Student: The target is a Roadblock/LAMTOR2 domain-containing protein from Methanoregulaceae: MLKEKIKGYIERIKRIEGILDCALISRDGIMLGKSWEGEFNEPWLAAMCATLFASAESTSAILKLQPPDAVSIMIREKTIMVLGAGEKLLIVAIIGNAGTAAPGIPQLEGLAREIGGSF

The starting design is a 63-residue minibinder: DEVERRAAEVGVESLSVERDGDRLRATMRLRGGIEISVRFPAENFDDDDKDSILLVLLALVSA

Predicted starting complex, target first:
């Protein structure tokens, strides 16, 4: 089932060293699954993350740059990292103090490629 | 230049581009301690692309 597949990937991302929480969202900003419990304005978060990534991609294309592979926002002691996962999905990862230097980032990138190939 | 002028207009405290292995990371610090970064593959970038990369960051503030 598609729902079980997304849940499985969410659990795998969550177990990567340095990842506090994560979500899978569509490129058009729809929350497909998340690792945290409770309510946290998830539709707004998914839409904003997708918009941010799309803005970076579009501006890069206009300026004839290679496409970006990640966009990150650091607020206080947490980092929100948005990565492309194929043509249809994005990964949103919540990372602690290590931010973009977290030890599991290469594994996250490999999983992003695997997820993109599965959808 | 245009990048610095636009940065001052939106209240950006700093802009930088750093190489991180086979990637480039462009980072801007905003007032209030918020940082935004965009990461690009480092292959085939030259020094002339630096201003363009920084403009990508500035576009994110306007979005």
């Amino acid at each position: 089932m598609l729902k079980e597949k997304i849940k499985g990937y969410i659990e795998r991302i969550k177990r990567i060293e340095g990842i506090l929480d994560c979500a899978l969202i569509s490129r058009d900003g729809i929350m497909l699954g998340k690792s945290w419990e409770g309510e946290f304005n998830e539709p707004w978060l998914a839409a904003m993350c997708a918009t941010l990534f799309a803005s970076a991609e579009s501006t890069s294309a206009i300026l004839k740059l290679q496409p970006p592979d990640a966009v990150s926002i650091m607020i206080r002691e947490k980092t929100i990292m948005v990565l492309g996962a194929g043509e249809k999905l994005l990964i949103v990862a919540i990372i602690g103090n290590a931010g973009t230097a977290a030890p599991g980032i290469p594994q996250l990138e490999g999983l992003a490629r695997e997820i993109g190939g599965s959808f | 230049d245009e990048v610095e002028r636009r940065a001052a207009e939106v209240g950006v405290e700093s802009l930088s581009v750093e190489r991180d292995g086979d990637r480039l990371r462009a980072t801007m610090r905003l007032r209030g301690g918020i940082e935004i970064s965009v990461r690009f593959p480092a292959e085939n970038f030259d020094d002339d692309d630096k201003d363009s990369i920084l403009l990508v960051l500035l576009a994110l503030v306007s979005a």

How does it sit on the target?

Tutor: The binder's third strand pairs with the target strand running from D69 to M74. Its second helix lies against the target helix spanning L52 to L63 and the loop that follows. All structures and binding outcomes here are computational estimates, and none has been measured.

Student: With that design as the baseline, take R25H and V56S. Binder R25 hydrogen-bonds to target T100, and V56, on the second helix, rests against target A56, T59 and S60. Would these swaps be expected to raise or lower binding?

Tutor: Lower it sharply, most likely. No reliable bound arrangement emerges. Serine may be too small and polar to replace the valine, though either swap could be responsible.

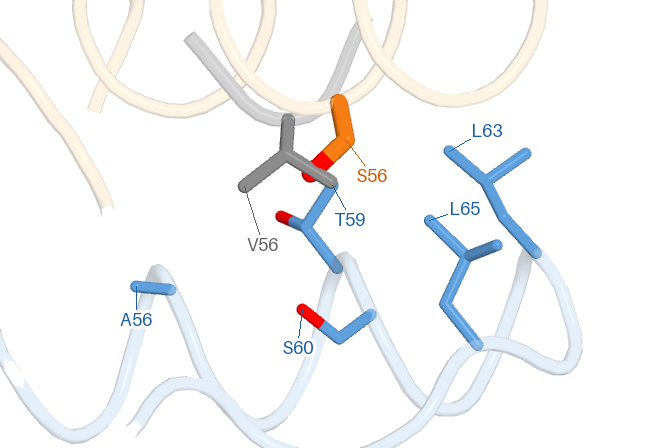
Binder V56S beside target A56, T59 and S60, with the old side chain gray, the new one orange and target residues blue. Throughout, dashed lines are the polar contacts of just the one model drawn; some don't hold up in repeat predictions, and the text doesn't count them.

Student: Binder R23, on the second strand, forms salt bridges with target D69 and E109. How does R23K look for binding?

Tutor: Unremarkable, with predicted binding about the same. Lysine keeps only the bridge to D69, suggesting that the link to E109 is dispensable.

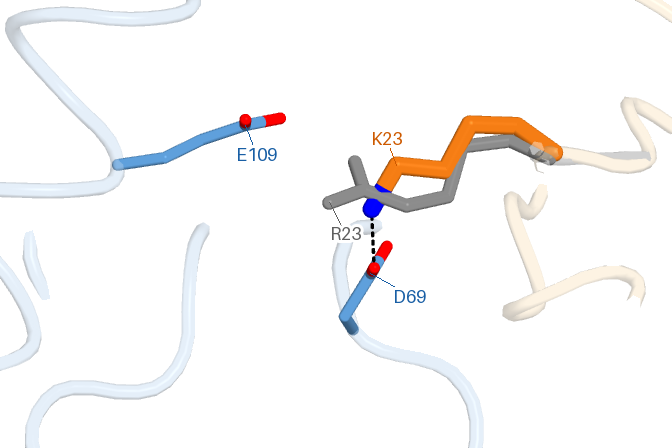
Binder R23K with target D69 and E109.

Student: Binder I34, on the third strand, grazes target I73, M74 and I75, while the terminal A63 grazes target S55. Say we introduce I34A and A63G. Gain, loss, or no real change?

Tutor: No real change is predicted. Alanine still brushes M74 and I75, and glycine makes no lasting contact. Neither original side chain seems to contribute much.

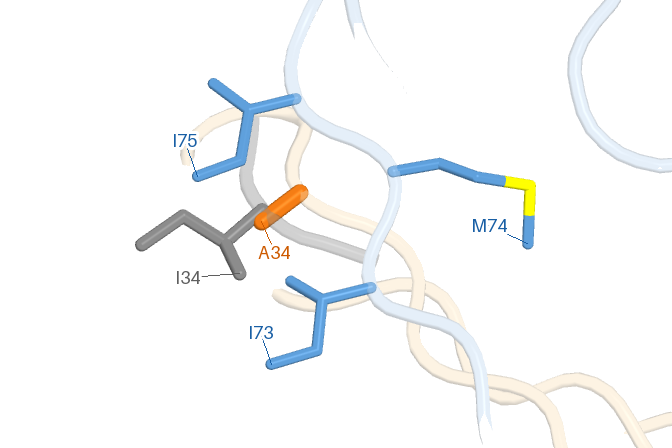
Binder I34A with target I73, M74 and I75.

Student: If the baseline instead acquires A63N, at that same light contact with target S55, which direction would predicted binding move?

Tutor: Upward, most likely, and A63N joins the baseline. The asparagine has no stable contact with the target, so the contacts don't explain the gain.

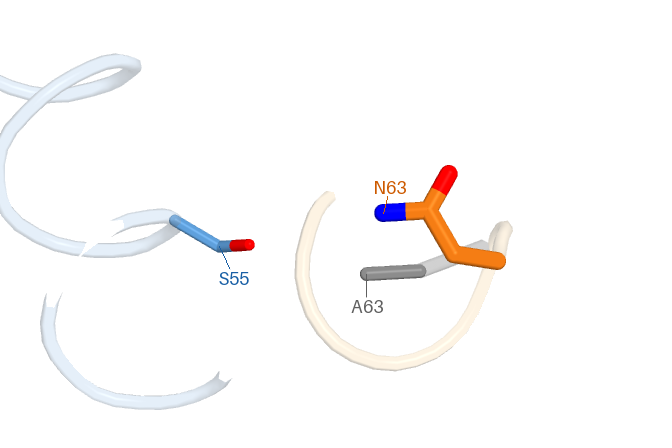
Binder A63N with target S55.

Student: I34F enlarges the binder residue that skims target I73, M74 and I75. How does this design compare with the baseline?

Tutor: It is predicted to bind comparably, so I34 stays. The ring settles against I73 and I75, but extra contact here appears to be worth little.

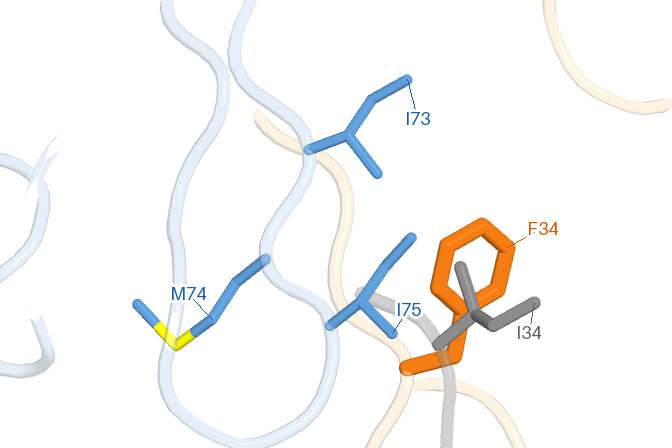
Binder I34F with target I73, M74 and I75.

Student: Binder R25 now only brushes target T100, while V56 still meets target A56, T59 and S60. Would R25M with V56L be expected to hurt binding?

Tutor: Yes, the pair is predicted to hurt. Methionine lies against T100, but leucine loses A56. Binder R39, S52 and A59 also lose their packing against target A70, L63 and T59, respectively. The larger leucine may push the helices apart, although its effect isn't isolated.

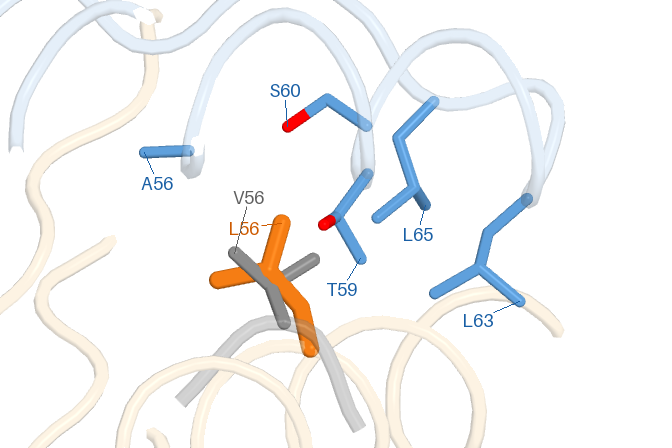
Binder V56L with target A56, T59 and S60.

Student: On the binder's third strand, V38 touches target P68 and V71, and F40 touches target L65, P67 and P68. Would V38F with F40I be predicted to raise or lower binding?

Tutor: Most likely lower it a great deal. The binder can't be placed with confidence. A ring may crowd position 38, or isoleucine may cover the target loop poorly, despite both being hydrophobic.

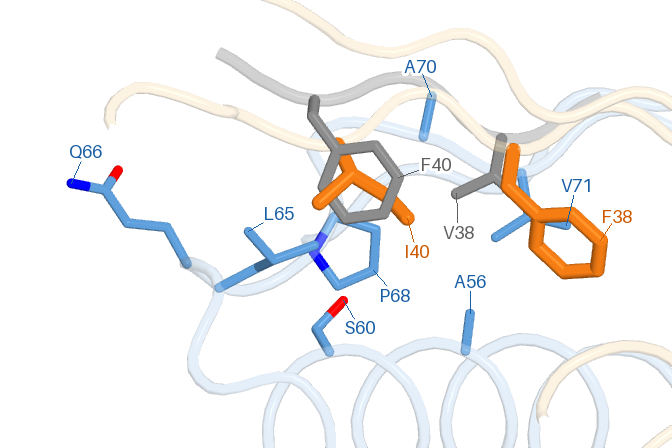
Binder V38F and F40I with target L65, P68 and V71.

Student: Binder R23 and R39 both form salt bridges with target D69 and E109, and R23 lies near the like charge of target R113. How does R23Q with R39Q look?

Tutor: Unremarkable, with binding expected to hold level. Binder Q23 hydrogen-bonds to D69 and Q39 to E109, the backbone pairing survives, and binder P41 gains contact with D69. These contacts, perhaps with less repulsion from R113, may offset the lost bridges.

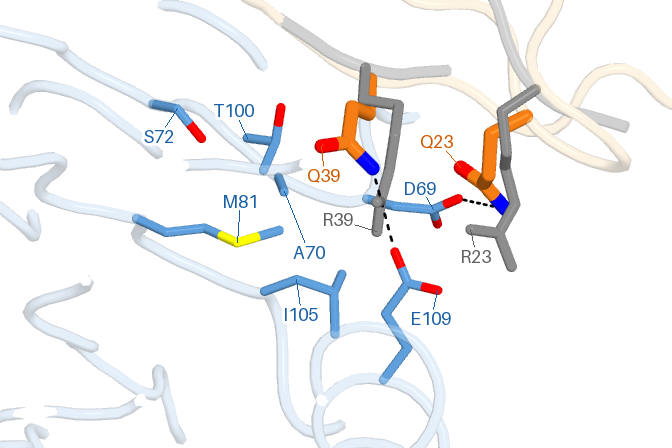
Binder R23Q and R39Q with target D69, A70 and E109.

Student: L60, on the binder's second helix, nestles against target L52, S55 and A56. Say we make L60I. Gain, loss, or no real change?

Tutor: No real change, by prediction. Isoleucine touches target A56 and V71, and binder N63 gains a hydrogen bond to S55. A hydrophobic residue of equal size seems to find equally useful contacts.

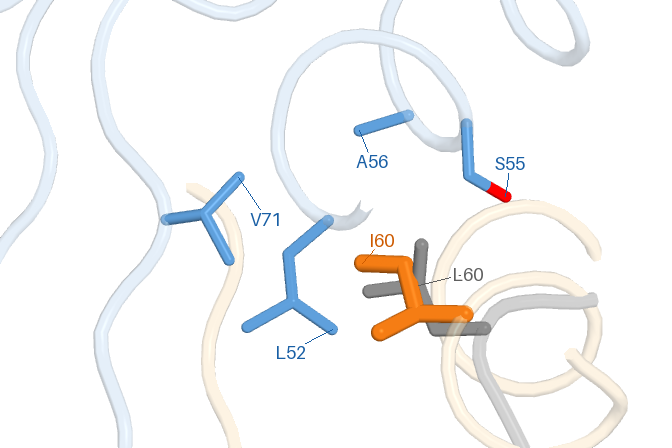
Binder L60I with target L52, S55, A56 and V71.

Student: E43, in a binder loop, only just reaches target Q66 in the baseline. With E43M, which way would predicted binding move?

Tutor: Probably nowhere. Methionine makes fuller contact with Q66, while binder D49 loses target L65, so the effects may cancel.

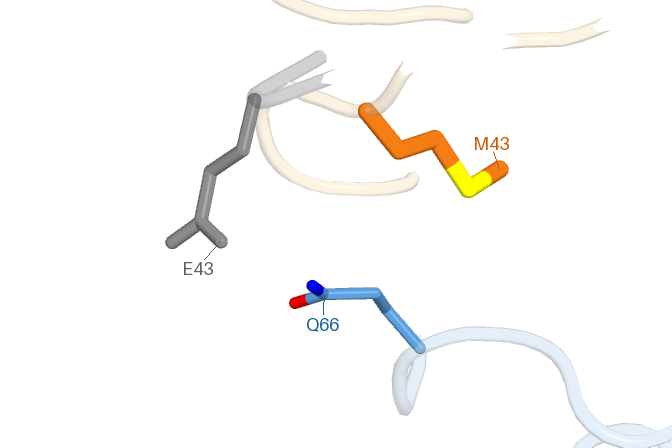
Binder E43M with target Q66.

Student: V56K replaces the binder valine facing target A56, T59 and S60. How does that compare with the baseline?

Tutor: It is predicted to bind far worse, with no trustworthy placement on the target. This swap stands alone, so position 56 matters. A long, charged side chain probably fits badly between the helices, where it would have to shed water.

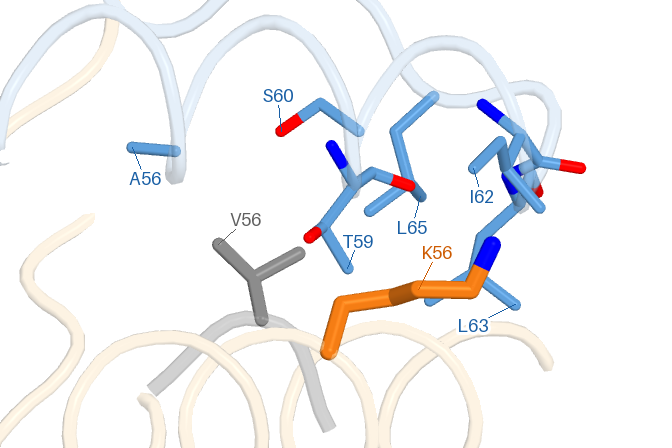
Binder V56K, laid onto the earlier design's pose, with target A56, T59 and S60.

Student: Binder R23 bridges to target D69 and E109, and L60 meets target L52, S55 and A56. Would R23F with L60W be expected to hurt binding?

Tutor: Yes, it's predicted to hurt badly, and no convincing complex emerges. Since position 23 tolerates other swaps, I suspect tryptophan is too bulky against the target helix, but the pair can't establish that.

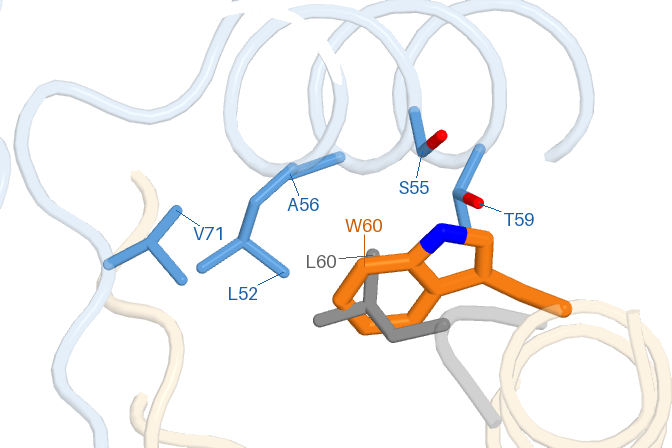
Binder L60W with target L52, S55, A56 and V71.

Student: R23K comes up again, now with N63 in the binder. That arginine is still paired with target D69 and E109. Would replacing it be expected to raise or lower binding?

Tutor: Neither; it would likely leave predicted binding unchanged. Lysine again keeps just the D69 bridge, which fits the idea that this position is permissive.

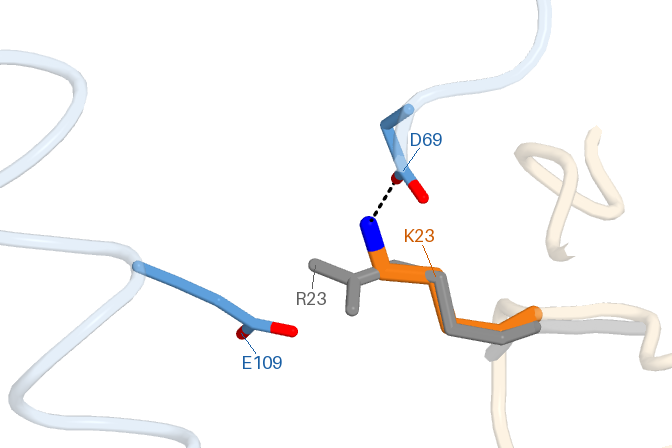
Binder R23K with target D69 and E109.

Student: On the binder's second helix, D49 leans on target L65 and A59 on target T59. How does D49V with A59Q look?

Tutor: Poor; predicted binding deteriorates. Valine hardly reaches L65, while glutamine keeps the T59 contact. The looser packing, or valine's low preference for helices, could explain it, but neither swap is tested alone.

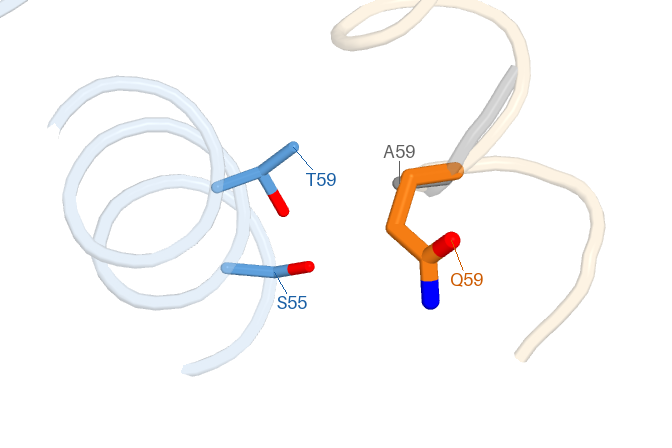
Binder A59Q with target S55 and T59.

Student: S52, on the same binder helix, sits against target L63 and L65. Say we put in S52F. Gain, loss, or no real change?

Tutor: A predicted loss. Phenylalanine touches the same leucines, but binder L60 loses target L52. The ring may wedge the helix out of position, even though its neighbours are hydrophobic.

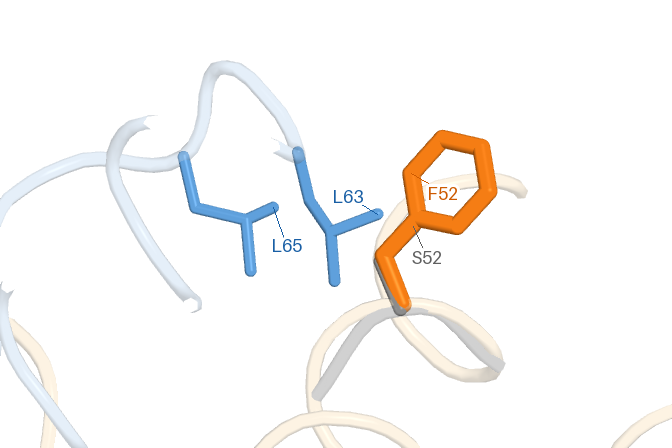
Binder S52F with target L63 and L65.

Student: Suppose the baseline acquires R23Y, at the bridges to target D69 and E109, and V38I, against target P68 and V71. Which direction would predicted binding move?

Tutor: It probably stays flat. Tyrosine only skims the acidic residues, and isoleucine keeps the valine's partners. Binder R39 and A59 lose packing against target A70 and T59, yet slight enlargement at 38 seems tolerable.

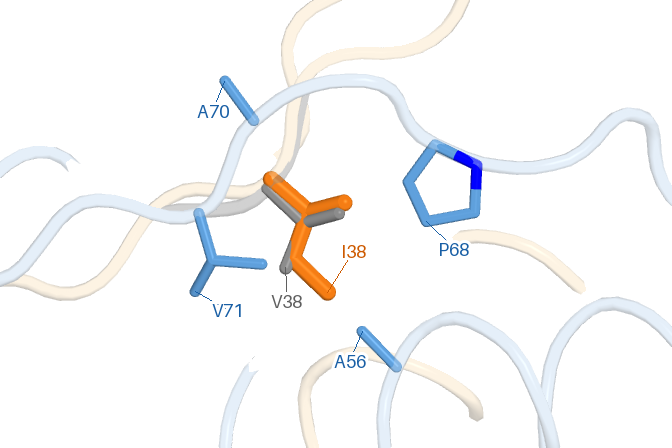
Binder V38I with target P68 and V71.

Student: Binder E35, on the third strand, pairs with the backbone of target M74 and packs against that residue. Following E35I, with R23Y again replacing the bridging arginine, how does the design compare?

Tutor: It is predicted to bind better, and both swaps join the baseline. Tyrosine rests on target D69 and isoleucine keeps the pairing and packing with M74, though binder R39 loses its packing on target A70. Isoleucine favors strands and plausibly suits methionine better than glutamate does, but its share isn't isolated.

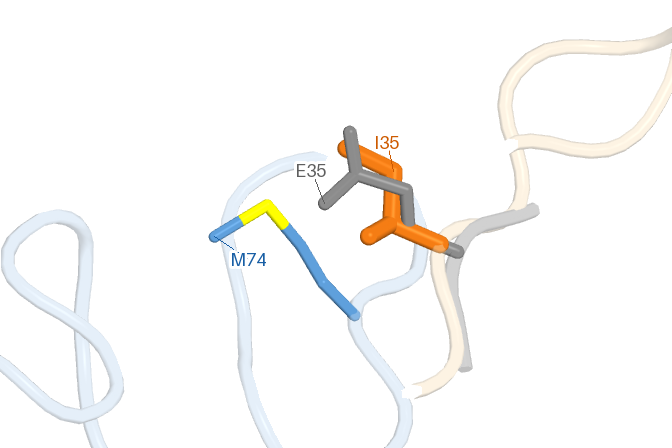
Binder E35I with target M74.

Student: Binder F40 covers target L65, P67 and P68. Would F40W be expected to hurt how the binder sticks?

Tutor: No, likely no real effect, so F40 stays. Tryptophan keeps P68 and hydrogen-bonds to target S60 and the backbone of target Q66. That may compensate for lost packing on L65 and P67, and between binder V56 and target S60.

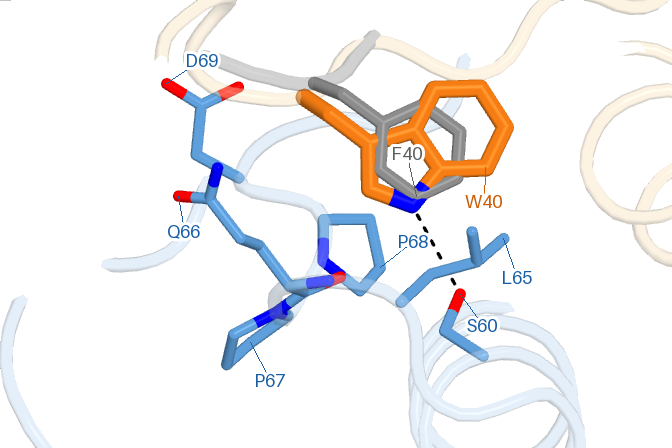
Binder F40W with target S60, L65, Q66, P67 and P68.

Student: Binder N44, in a loop, grazes target Q66, and A59 touches target T59. Would N44G with A59Q be expected to raise or lower binding?

Tutor: Raise it, most likely, and both are kept. Glycine has no persistent target contact and glutamine still meets T59, so the contacts offer no clear explanation. Glycine might let the loop relax. A59Q appears in both a loss and a gain, which hints that its partner swap matters.

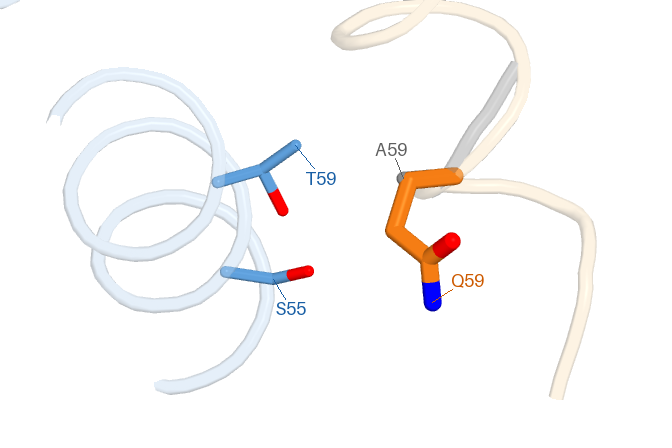
Binder A59Q with target S55 and T59.

Student: Which design is best overall?

Tutor: That one, carrying R23Y, E35I, N44G, A59Q and A63N. It is predicted to bind far better than the start, with a confidently modelled interface: DEVERRAAEVGVESLSVERDGDYLRATMRLRGGIIISVRFPAEGFDDDDKDSILLVLLQLVSN

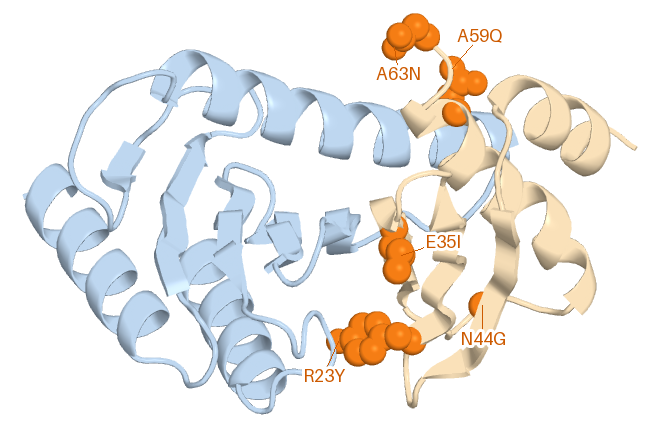
The whole final complex, with the target pale blue, the binder pale orange and side chains that differ from the start as orange spheres.

Student: So what does this target want from a binder?

Tutor: The predictions favor backbone pairing through binder positions 35, 37 and 39, supported by closely fitted hydrophobic side chains. On that strand, they favor isoleucine at 35 against target M74, at least alongside Y23, and accept valine or isoleucine at 38 and phenylalanine or tryptophan at 40. Binder I36 meets target I73, while binder F45, D49 and I53 gather around target L65. On the binder helix, they favor a small residue at 52, valine at 56, and leucine or isoleucine at 60.

Salt bridges from binder 23 and 39 appear replaceable, and extra packing at 34 or 43 brings no predicted benefit. N63, and G44 together with Q59, are favored for reasons the contacts don't reveal. The predictions argue most directly against lysine at 56 and a bulky ring at 52. From paired swaps, they also caution against serine or leucine at 56, tryptophan at 60, valine at 49, and V38F with F40I.